Q: The target is the AbiEi antitoxin C-terminal domain-containing protein from Candidatus Firestonebacteria.

Target sequence: MLKNEMNYILRNTATVFTIRELEMQLGMEKAGLLKRRLNYHVKTGDLYAPRRGVYSKDKKYDSFELAAKLYSPSYISFESVLSKEGVIFQRYPGIYIASYLRRTLEVDGREFNYRKLSEKILYNPSGVENTRGYAMAVKERAFLDMLYLNKRYQFDNIRGLDKEKLSALSALYQDSKLEKRLAEILGKKRGKEC

Starting nanobody, numbered sequentially along the chain: QVQLVESGGGSVQPGESLRLSCQASGRIFIFAAMAWYRQAPGKQRELVARIFANGTTIYGDSAWGRFTISRDNTRNTVYLQMTSLNVEDTAVYYCNGVVLYGVDDDRSKDYWGRGTQVTVSS

In silico complex, binder last:
């Protein structure tokens, strides 16, 4: 029998749902009741569970959405964005995420790589979009996130990066070595220190 | 430290409208589910509306058809547009923010504002 939870899930544009998120969205006062209902739907094949406490409509869920929801606060960044946007040519089977913790785990045969950023960076909304139903860095933000963690990282194609946006975003890191490296990469020496 | 500051409350007559605003001063806003709750004297605090980080909204029974929640991530602000107000809407309105950590991490952080008074009287 389809319940309000199944109607909600099936009509939703999201592909991945956590138990805590669903409890809040459905206003369920008894936390254990919703979980039992969802697990029954998994047992009957009406839902899929990529792991404990996480549900999807089927096995074809969006893995970026899963990555963003397994641990939050977080956003997709680094190699995942850079490869998708053609800034680097190497393809990685895993997914790379900025978050409040450092963690590597595997779900459904895919590796999820969480890299820790400080609160001043992680929580800054500049260059992080939520239009896909989960948080993802724009290519300029992902470029700077990567450069912040590894000042010597080698990018393959920076032609598509917006130089004005890079300069504006770089300030959020408050890192003079990052600023210097960015200027070197762009072929422009900074005129003075600020 | 996260602070939520409500504004826009006041006294109005039945049938009138008010718009409440909640400004977040902390850095959690883009990951938080934001909400408005209210508490009338002698009653329990109740959910009026919630808006999730992805824009999904839910409304409590008291808000049905009359209230609209929205958020502006560039201003770290959540709004409650209230229309067709009646005396039963008289309450202190509280802004709430909730961050849920990972599926293996039972931590959650609720943030609450100090509230803004809405009074509807004829």
């Amino acid at each position: 029998m389809l319940k309000n939870e199944m109607n909600y899930i099936l009509r939703n544009t999201a592909t991945v749902f956590t138990i805590r998120e669903l409890e809040m969205q459905l206003g369920m006062e008894k936390a254990g009741l919703l979980k039992r209902r969802l697990n029954y739907h998994v047992k009957t094949g009406d839902l899929y569970a990529p792991r404990r406490g996480v549900y999807s409509k089927d096995k074809k869920y969006d893995s970026f959405e899963l990555a963003a929801k397994l641990y939050s606060p977080s956003y997709i960044s680094f190699e995942s964005v850079l490869s998708k946007e053609g800034v680097i040519f190497q393809r990685y089977p895993g997914i790379y995420i900025a978050s409040y913790l450092r963690r590597t785990l595997e779900v459904d045969g895919r590796e999820f790589n969480y890299r820790k950023l400080s609160e001043k960076i992680l929580y800054n909304p500049s260059g992080v979009e939520n239009t896909r139903g989960y948080a993802m860095a724009v290519k300029e933000r992902a470029f700077l996130d990567m450069l912040y963690l590894n000042k010597r990282y080698q990018f393959d194609n920076i032609r598509g990066l917006d130089k004005e946006k890079l300069s504006a975003l770089s300030a959020l890191y408050q890192d003079s070595k990052l600023e210097k490296r960015l200027a070197e990469i762009l072929g422009k020496k900074r005129g003075k220190e600020c | 430290q996260v602070q939520l500051v409500e504004s826009g409350g006041g006294s109005v007559q039945p049938g009138e409208s008010l718009r409440l605003s909640c400004q977040a001063s902390g850095r959690i806003f883009i990951f938080a589910a934001m909400a408005w709750y209210r508490q009338a004297p002698g009653k329990q605090r109740e959910l009026v509306a919630r808006i999730f980080a992805n824009g999904t909204t839910i409304y409590g029974d008291s808000a049905w058809g009359r209230f609209t929640i929205s958020r502006d991530n560039t201003r770290n602000t959540v709004y409650l547009q209230m229309t067709s107000l009646n005396v039963e809407d008289t309450a202190v309105y509280y802004c709430n923010g909730v961050v849920l950590y990972g599926v293996d991490d039972d931590r959650s952080k609720d943030y609450w504002g100090r509230g803004t008074q809405v009074t509807v009287s004829s």

A: Every structure and binding outcome here is computed, not measured.

Q: In which direction do the binder swaps Y101E and D104N push predicted binding?

A: Downward. In CDR3, Y101 packs against the target's P73 and Y100, while D104 forms a salt bridge with target R51 and a hydrogen bond to Y71. E101 only grazes the target, and neutral N104 finds no lasting partner. Losing either the ring or the charge could be responsible.

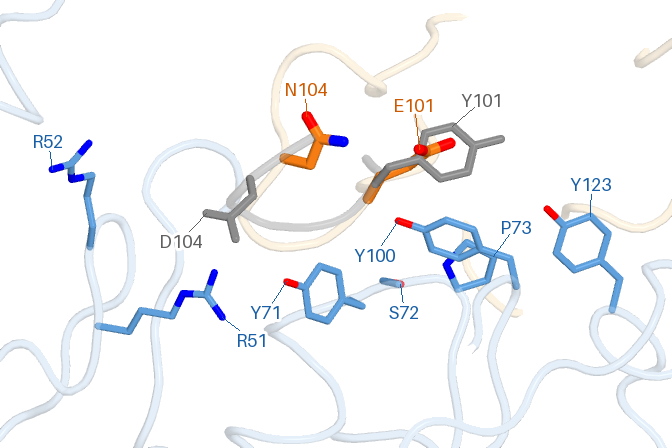
Y101E and D104N near target R51, Y71, P73 and Y100, with old side chains gray, new ones orange and target residues blue. Each close-up shows one of several predicted models, with close polar atoms joined by dashes; some don't hold up in repeat predictions, and the text doesn't count them.

Q: True or false: with F31N, the binder is predicted to bind less well than the current lead.

A: True. F31 in CDR1 rests on the target's P73, S74 and Y123. Asparagine hardly reaches them, and the binder's I30, N54 and V99 lose their packing too. A short polar side chain seems unable to fill this patch.

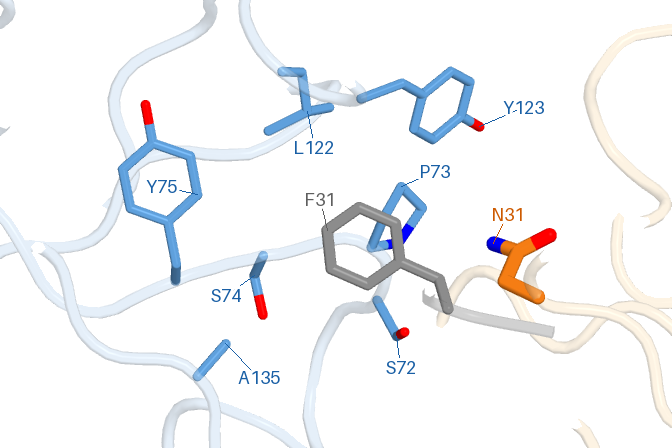
F31N beside target P73, S74 and Y123.

Q: Are L100E and Y101R likely to strengthen binding?

A: No, they probably weaken it. The binder's L100 lies against target R20 and M24, and Y101 against P73 and Y100. Both swaps put charge where greasy or aromatic groups sit, a plausible cost, but the model cannot place this variant reliably enough to show new contacts.

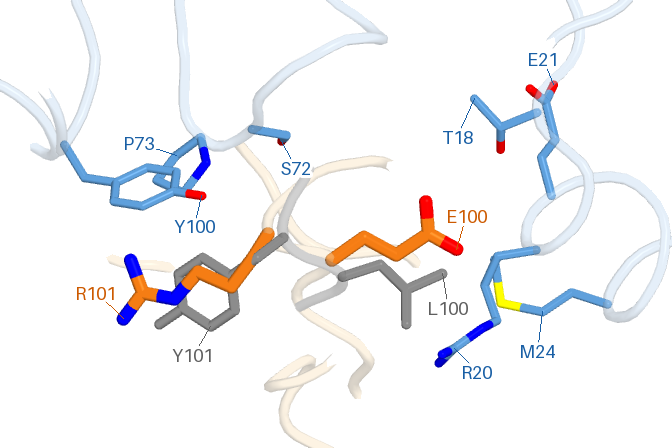
L100E and Y101R near target R20, M24, P73 and Y100.

Q: R27K with N54T: keep or toss, binding-wise?

A: Either, since predicted binding is about the same. In CDR1, K27 still leans on target Y123 but gives up arginine's packing and hydrogen bond with K120. In CDR2, T54 touches target G133 as asparagine does. The K120 contacts look dispensable, and the starting design remains the current lead.

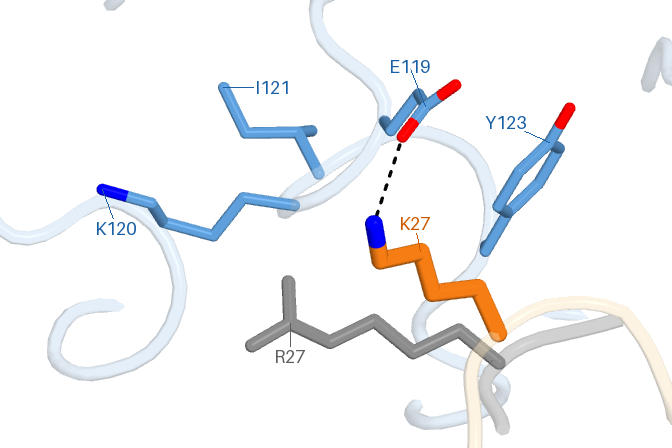
R27K beside target K120 and Y123.

Q: Could A53Y and D104G give the binder a tighter hold on the target?

A: No, the predicted hold is far looser. The backbone of A53 in CDR2 hydrogen-bonds to target N130, where tyrosine may be too bulky. Glycine removes the side chain that D104 offers to target R51 and Y71. With no trustworthy pose for the variant, both explanations are guesses.

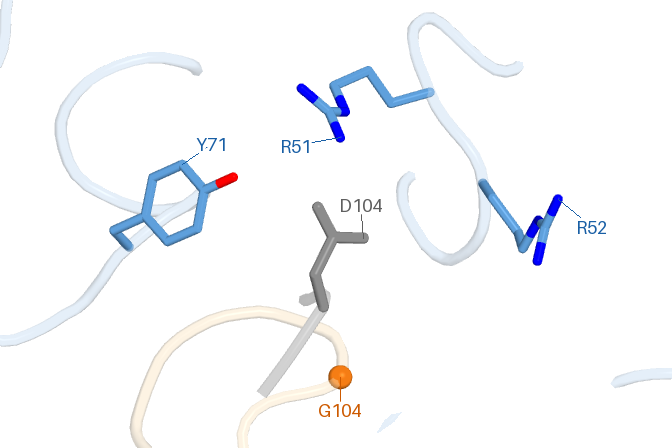
D104G near target R51 and Y71.

Q: Should I prioritize F31R with V98F when choosing which binders to make?

A: No particular reason; predicted binding hardly changes. R31 still packs on target P73 and Y123 and hydrogen-bonds to S72, so its long chain may partly stand in for the ring. F98 in CDR3 reaches target R20 as well as M24.

The pose shifts, giving the binder's Y101 new backbone hydrogen bonds. However, its R27, I28 and I30 lose packing, and its R50 nears the like-charged target R20. Gains and losses seem to cancel, and the current lead stays.

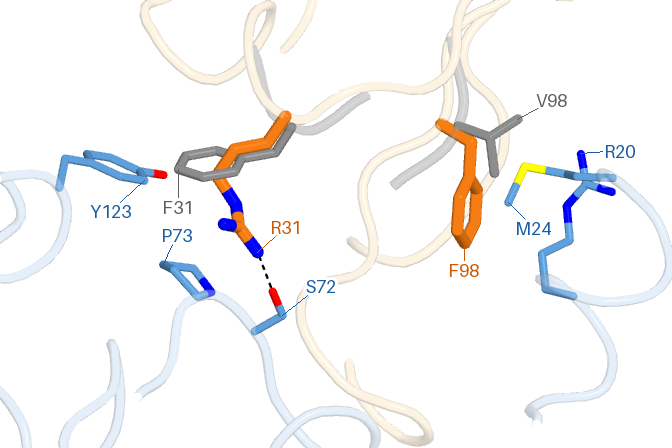
F31R and V98F near target R20, M24, S72, P73 and Y123, with the old binder laid onto the new pose.

Q: In which direction do Y101H and G102Y push predicted binding?

A: Downward. Histidine offers a smaller, more polar ring to the target's P73 and Y100. Tyrosine adds bulk where the binder's G102 just skims target L70, Y71, S72 and Y100. Either might unsettle CDR3, but the pose is too uncertain to tell.

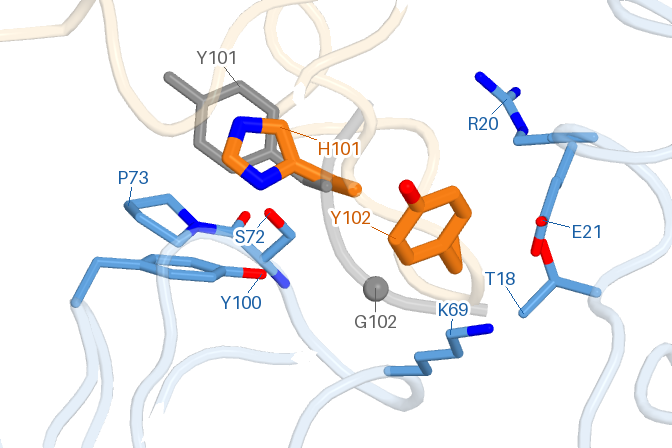
Y101H and G102Y near target S72, P73 and Y100.

Q: True or false: with N54S and S108K, the binder is predicted to bind less well than the current lead.

A: False; it is predicted to bind better. S54 keeps the contact with target G133. In CDR3, S108 has no lasting contact and K108 merely brushes target R20, while the binder's F52 gains packing on E21. These small changes do not clearly explain the gain or credit either swap. Both enter the current lead.

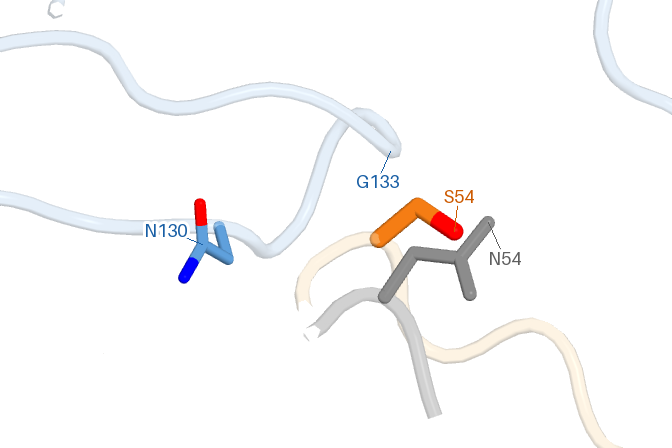
N54S beside target N130 and G133.

Q: Is I58K likely to strengthen binding?

A: No, it probably weakens it. I58 in CDR2 packs against target Q25. Lysine keeps that contact and adds a hydrogen bond to the Q25 backbone, so the contacts do not account for the drop. Perhaps confining a flexible, charged chain costs more than the bond returns.

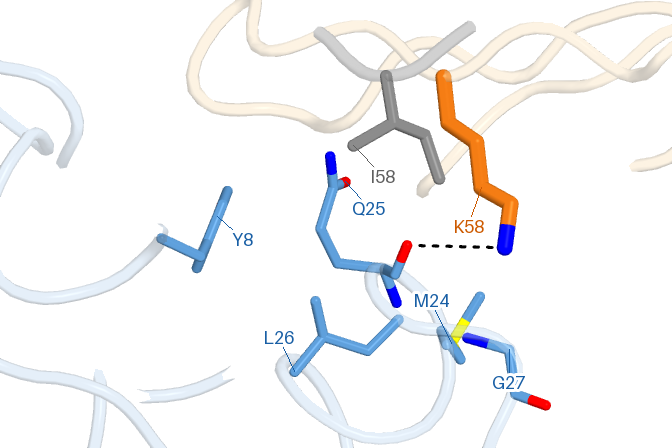
I58K beside target Q25.

Q: R27M with F31Y: keep or toss, binding-wise?

A: Either; the prediction is roughly level. M27 only grazes target Y123, which arginine packs against. Y31 also lets go of Y123 but keeps a ring on P73 and S74, which may be enough. The current lead retains R27 and F31.

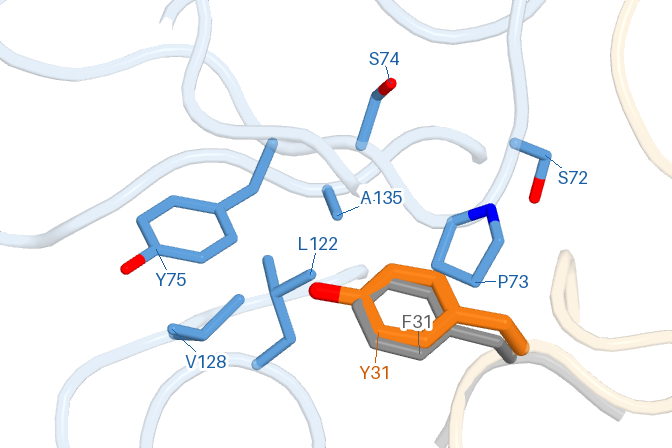
F31Y beside target P73 and S74.

Q: Could F52T give the binder a tighter hold on the target?

A: Yes, a tighter hold is predicted. F52 in CDR2 packs on target E21, M24 and Q25, and threonine keeps E21 and Q25. The binder's A33 now packs on M24, its R50 hydrogen-bonds to the M24 backbone, and its R27 regains the bond to K120, although V103 leaves target V54. Removing the ring seems to let neighboring residues settle against this helix. T52 joins the current lead.

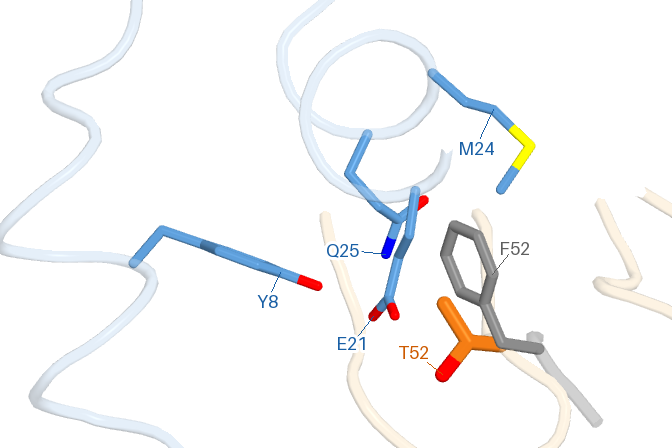
F52T beside target E21, M24 and Q25.

Q: Should I prioritize S54N with G102N?

A: No, deprioritize the pair; predicted binding falls sharply. Position 54 touches target G133 either way. In the current lead, the G102 backbone hydrogen-bonds to target S72 and Y100. N102 instead packs on Y71 and bonds to Y100, while Y101 takes over the S72 bond.

The binder's D104 switches from target R103 to R51, and T52 and T57 lose their contacts with target E21 and R11. A side chain at 102 may displace the loop, though this step cannot separate that from the return to N54.

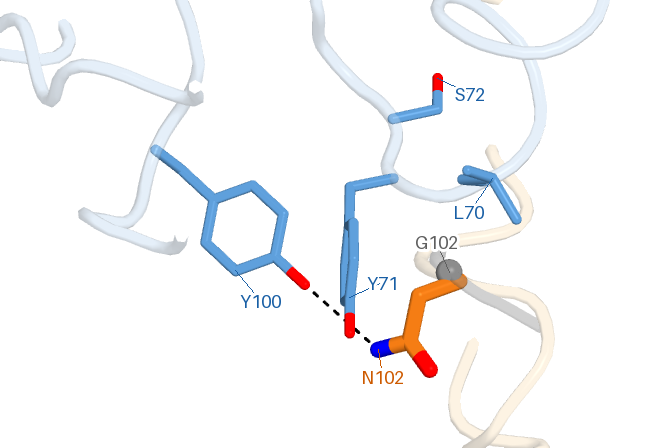
G102N near target Y71, S72 and Y100.

Q: In which direction do T56N and Y101F push predicted binding?

A: Upward. In CDR2, N56 keeps threonine's packing on target Y8 and N12 and adds hydrogen bonds with E21 and Q25. The binder's S54 also gains one to K69, while D106 loses one to R20. F101 gives up the hydroxyl's bond to target Y123 but still packs on P73 and Y100. The richer polar network may explain the gain, but neither swap is tested alone. Both carry forward.

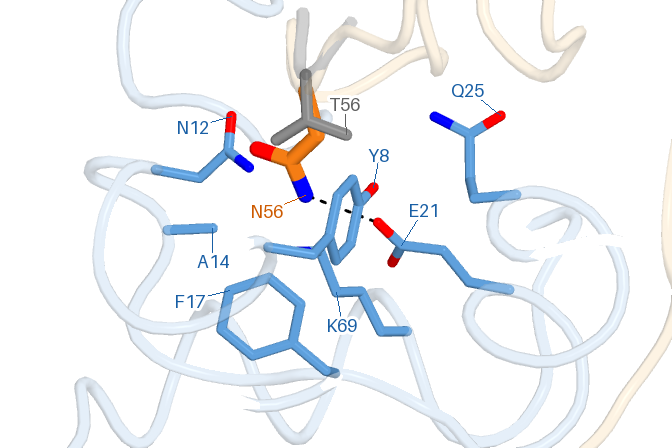
T56N among target Y8, N12, E21, Q25 and K69.

Q: True or false: with F31D and Y59S, the binder is predicted to bind less well than the current lead.

A: True, and by a wide margin. F31 now covers target P73, S74, L122 and Y123, whereas aspartate reaches only P73. The binder's R27 gains backbone hydrogen bonds, but N56 loses its bond to target E21 and G102 its bond to S72. Position 59 in CDR2 has no stable contact either way. The short, charged D31 is the likelier cause, echoing F31N, though Y59S could act indirectly.

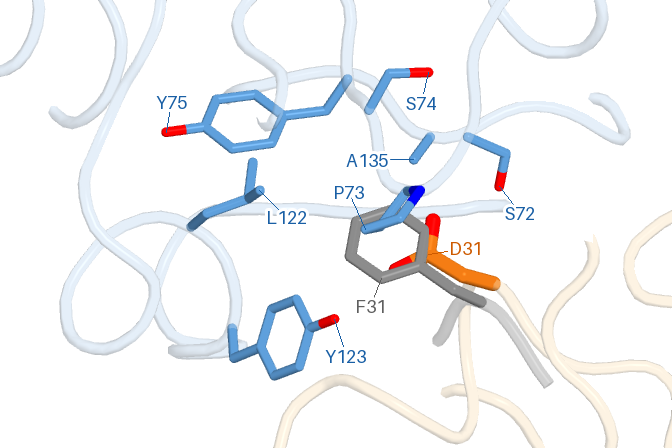
F31D beside target P73, S74, L122 and Y123.

Q: Is G102W likely to strengthen binding?

A: No, it probably weakens it greatly. Tryptophan packs against target T18, I19, R20, G53, L70 and Y71, yet glycine's backbone bonds to S72 and Y100 disappear, and the binder's V103 loses its packing on L70. A close backbone fit appears to matter more here than added surface.

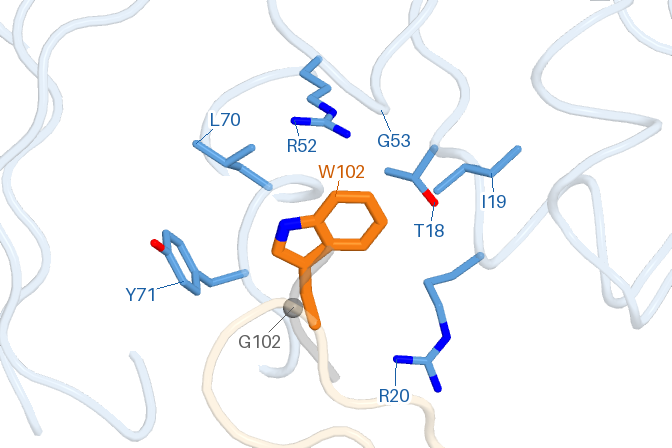
G102W among target T18, I19, R20, G53, L70 and Y71.

Q: Which design comes out best overall?

A: The one carrying F52T, N54S, T56N, Y101F and S108K. It is predicted to bind far better than the start, with a confidently modelled interface.

Its sequence: QVQLVESGGGSVQPGESLRLSCQASGRIFIFAAMAWYRQAPGKQRELVARITASGNTIYGDSAWGRFTISRDNTRNTVYLQMTSLNVEDTAVYYCNGVVLFGVDDDRKKDYWGRGTQVTVSS

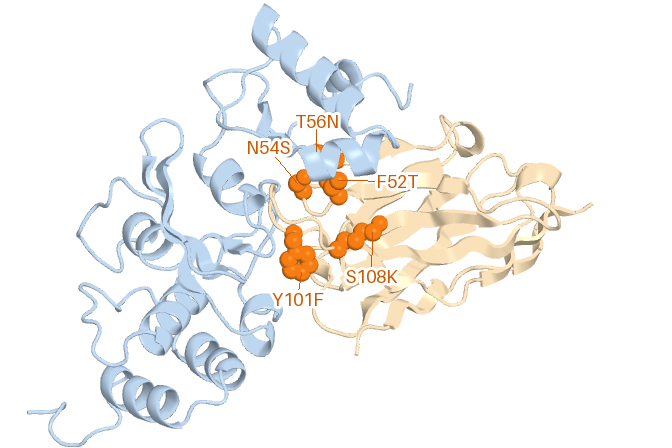
The final complex, with the target pale blue, the binder pale orange and side chains that differ from the start as orange spheres.

Q: What does this target want from a binder?

A: The predictions favor a large side chain at binder position 31 and phenylalanine or tyrosine at 101, both packing on target P73. They favor glycine at 102, whose backbone meets target S72 and Y100. In CDR2, the best design sets compact polar residues, T52, S54 and N56, against target E21, Q25 and K69, with isoleucine at 58.

It also keeps L100 on target R20 and M24, and D104 paired with a target arginine, though neither is tested alone. Position 27 appears tolerant.

The predictions argue against short polar or acidic residues at 31, lysine at 58 and side chains at 102. Less certainly, they disfavor charge at 100 or 101 and bulk at 53.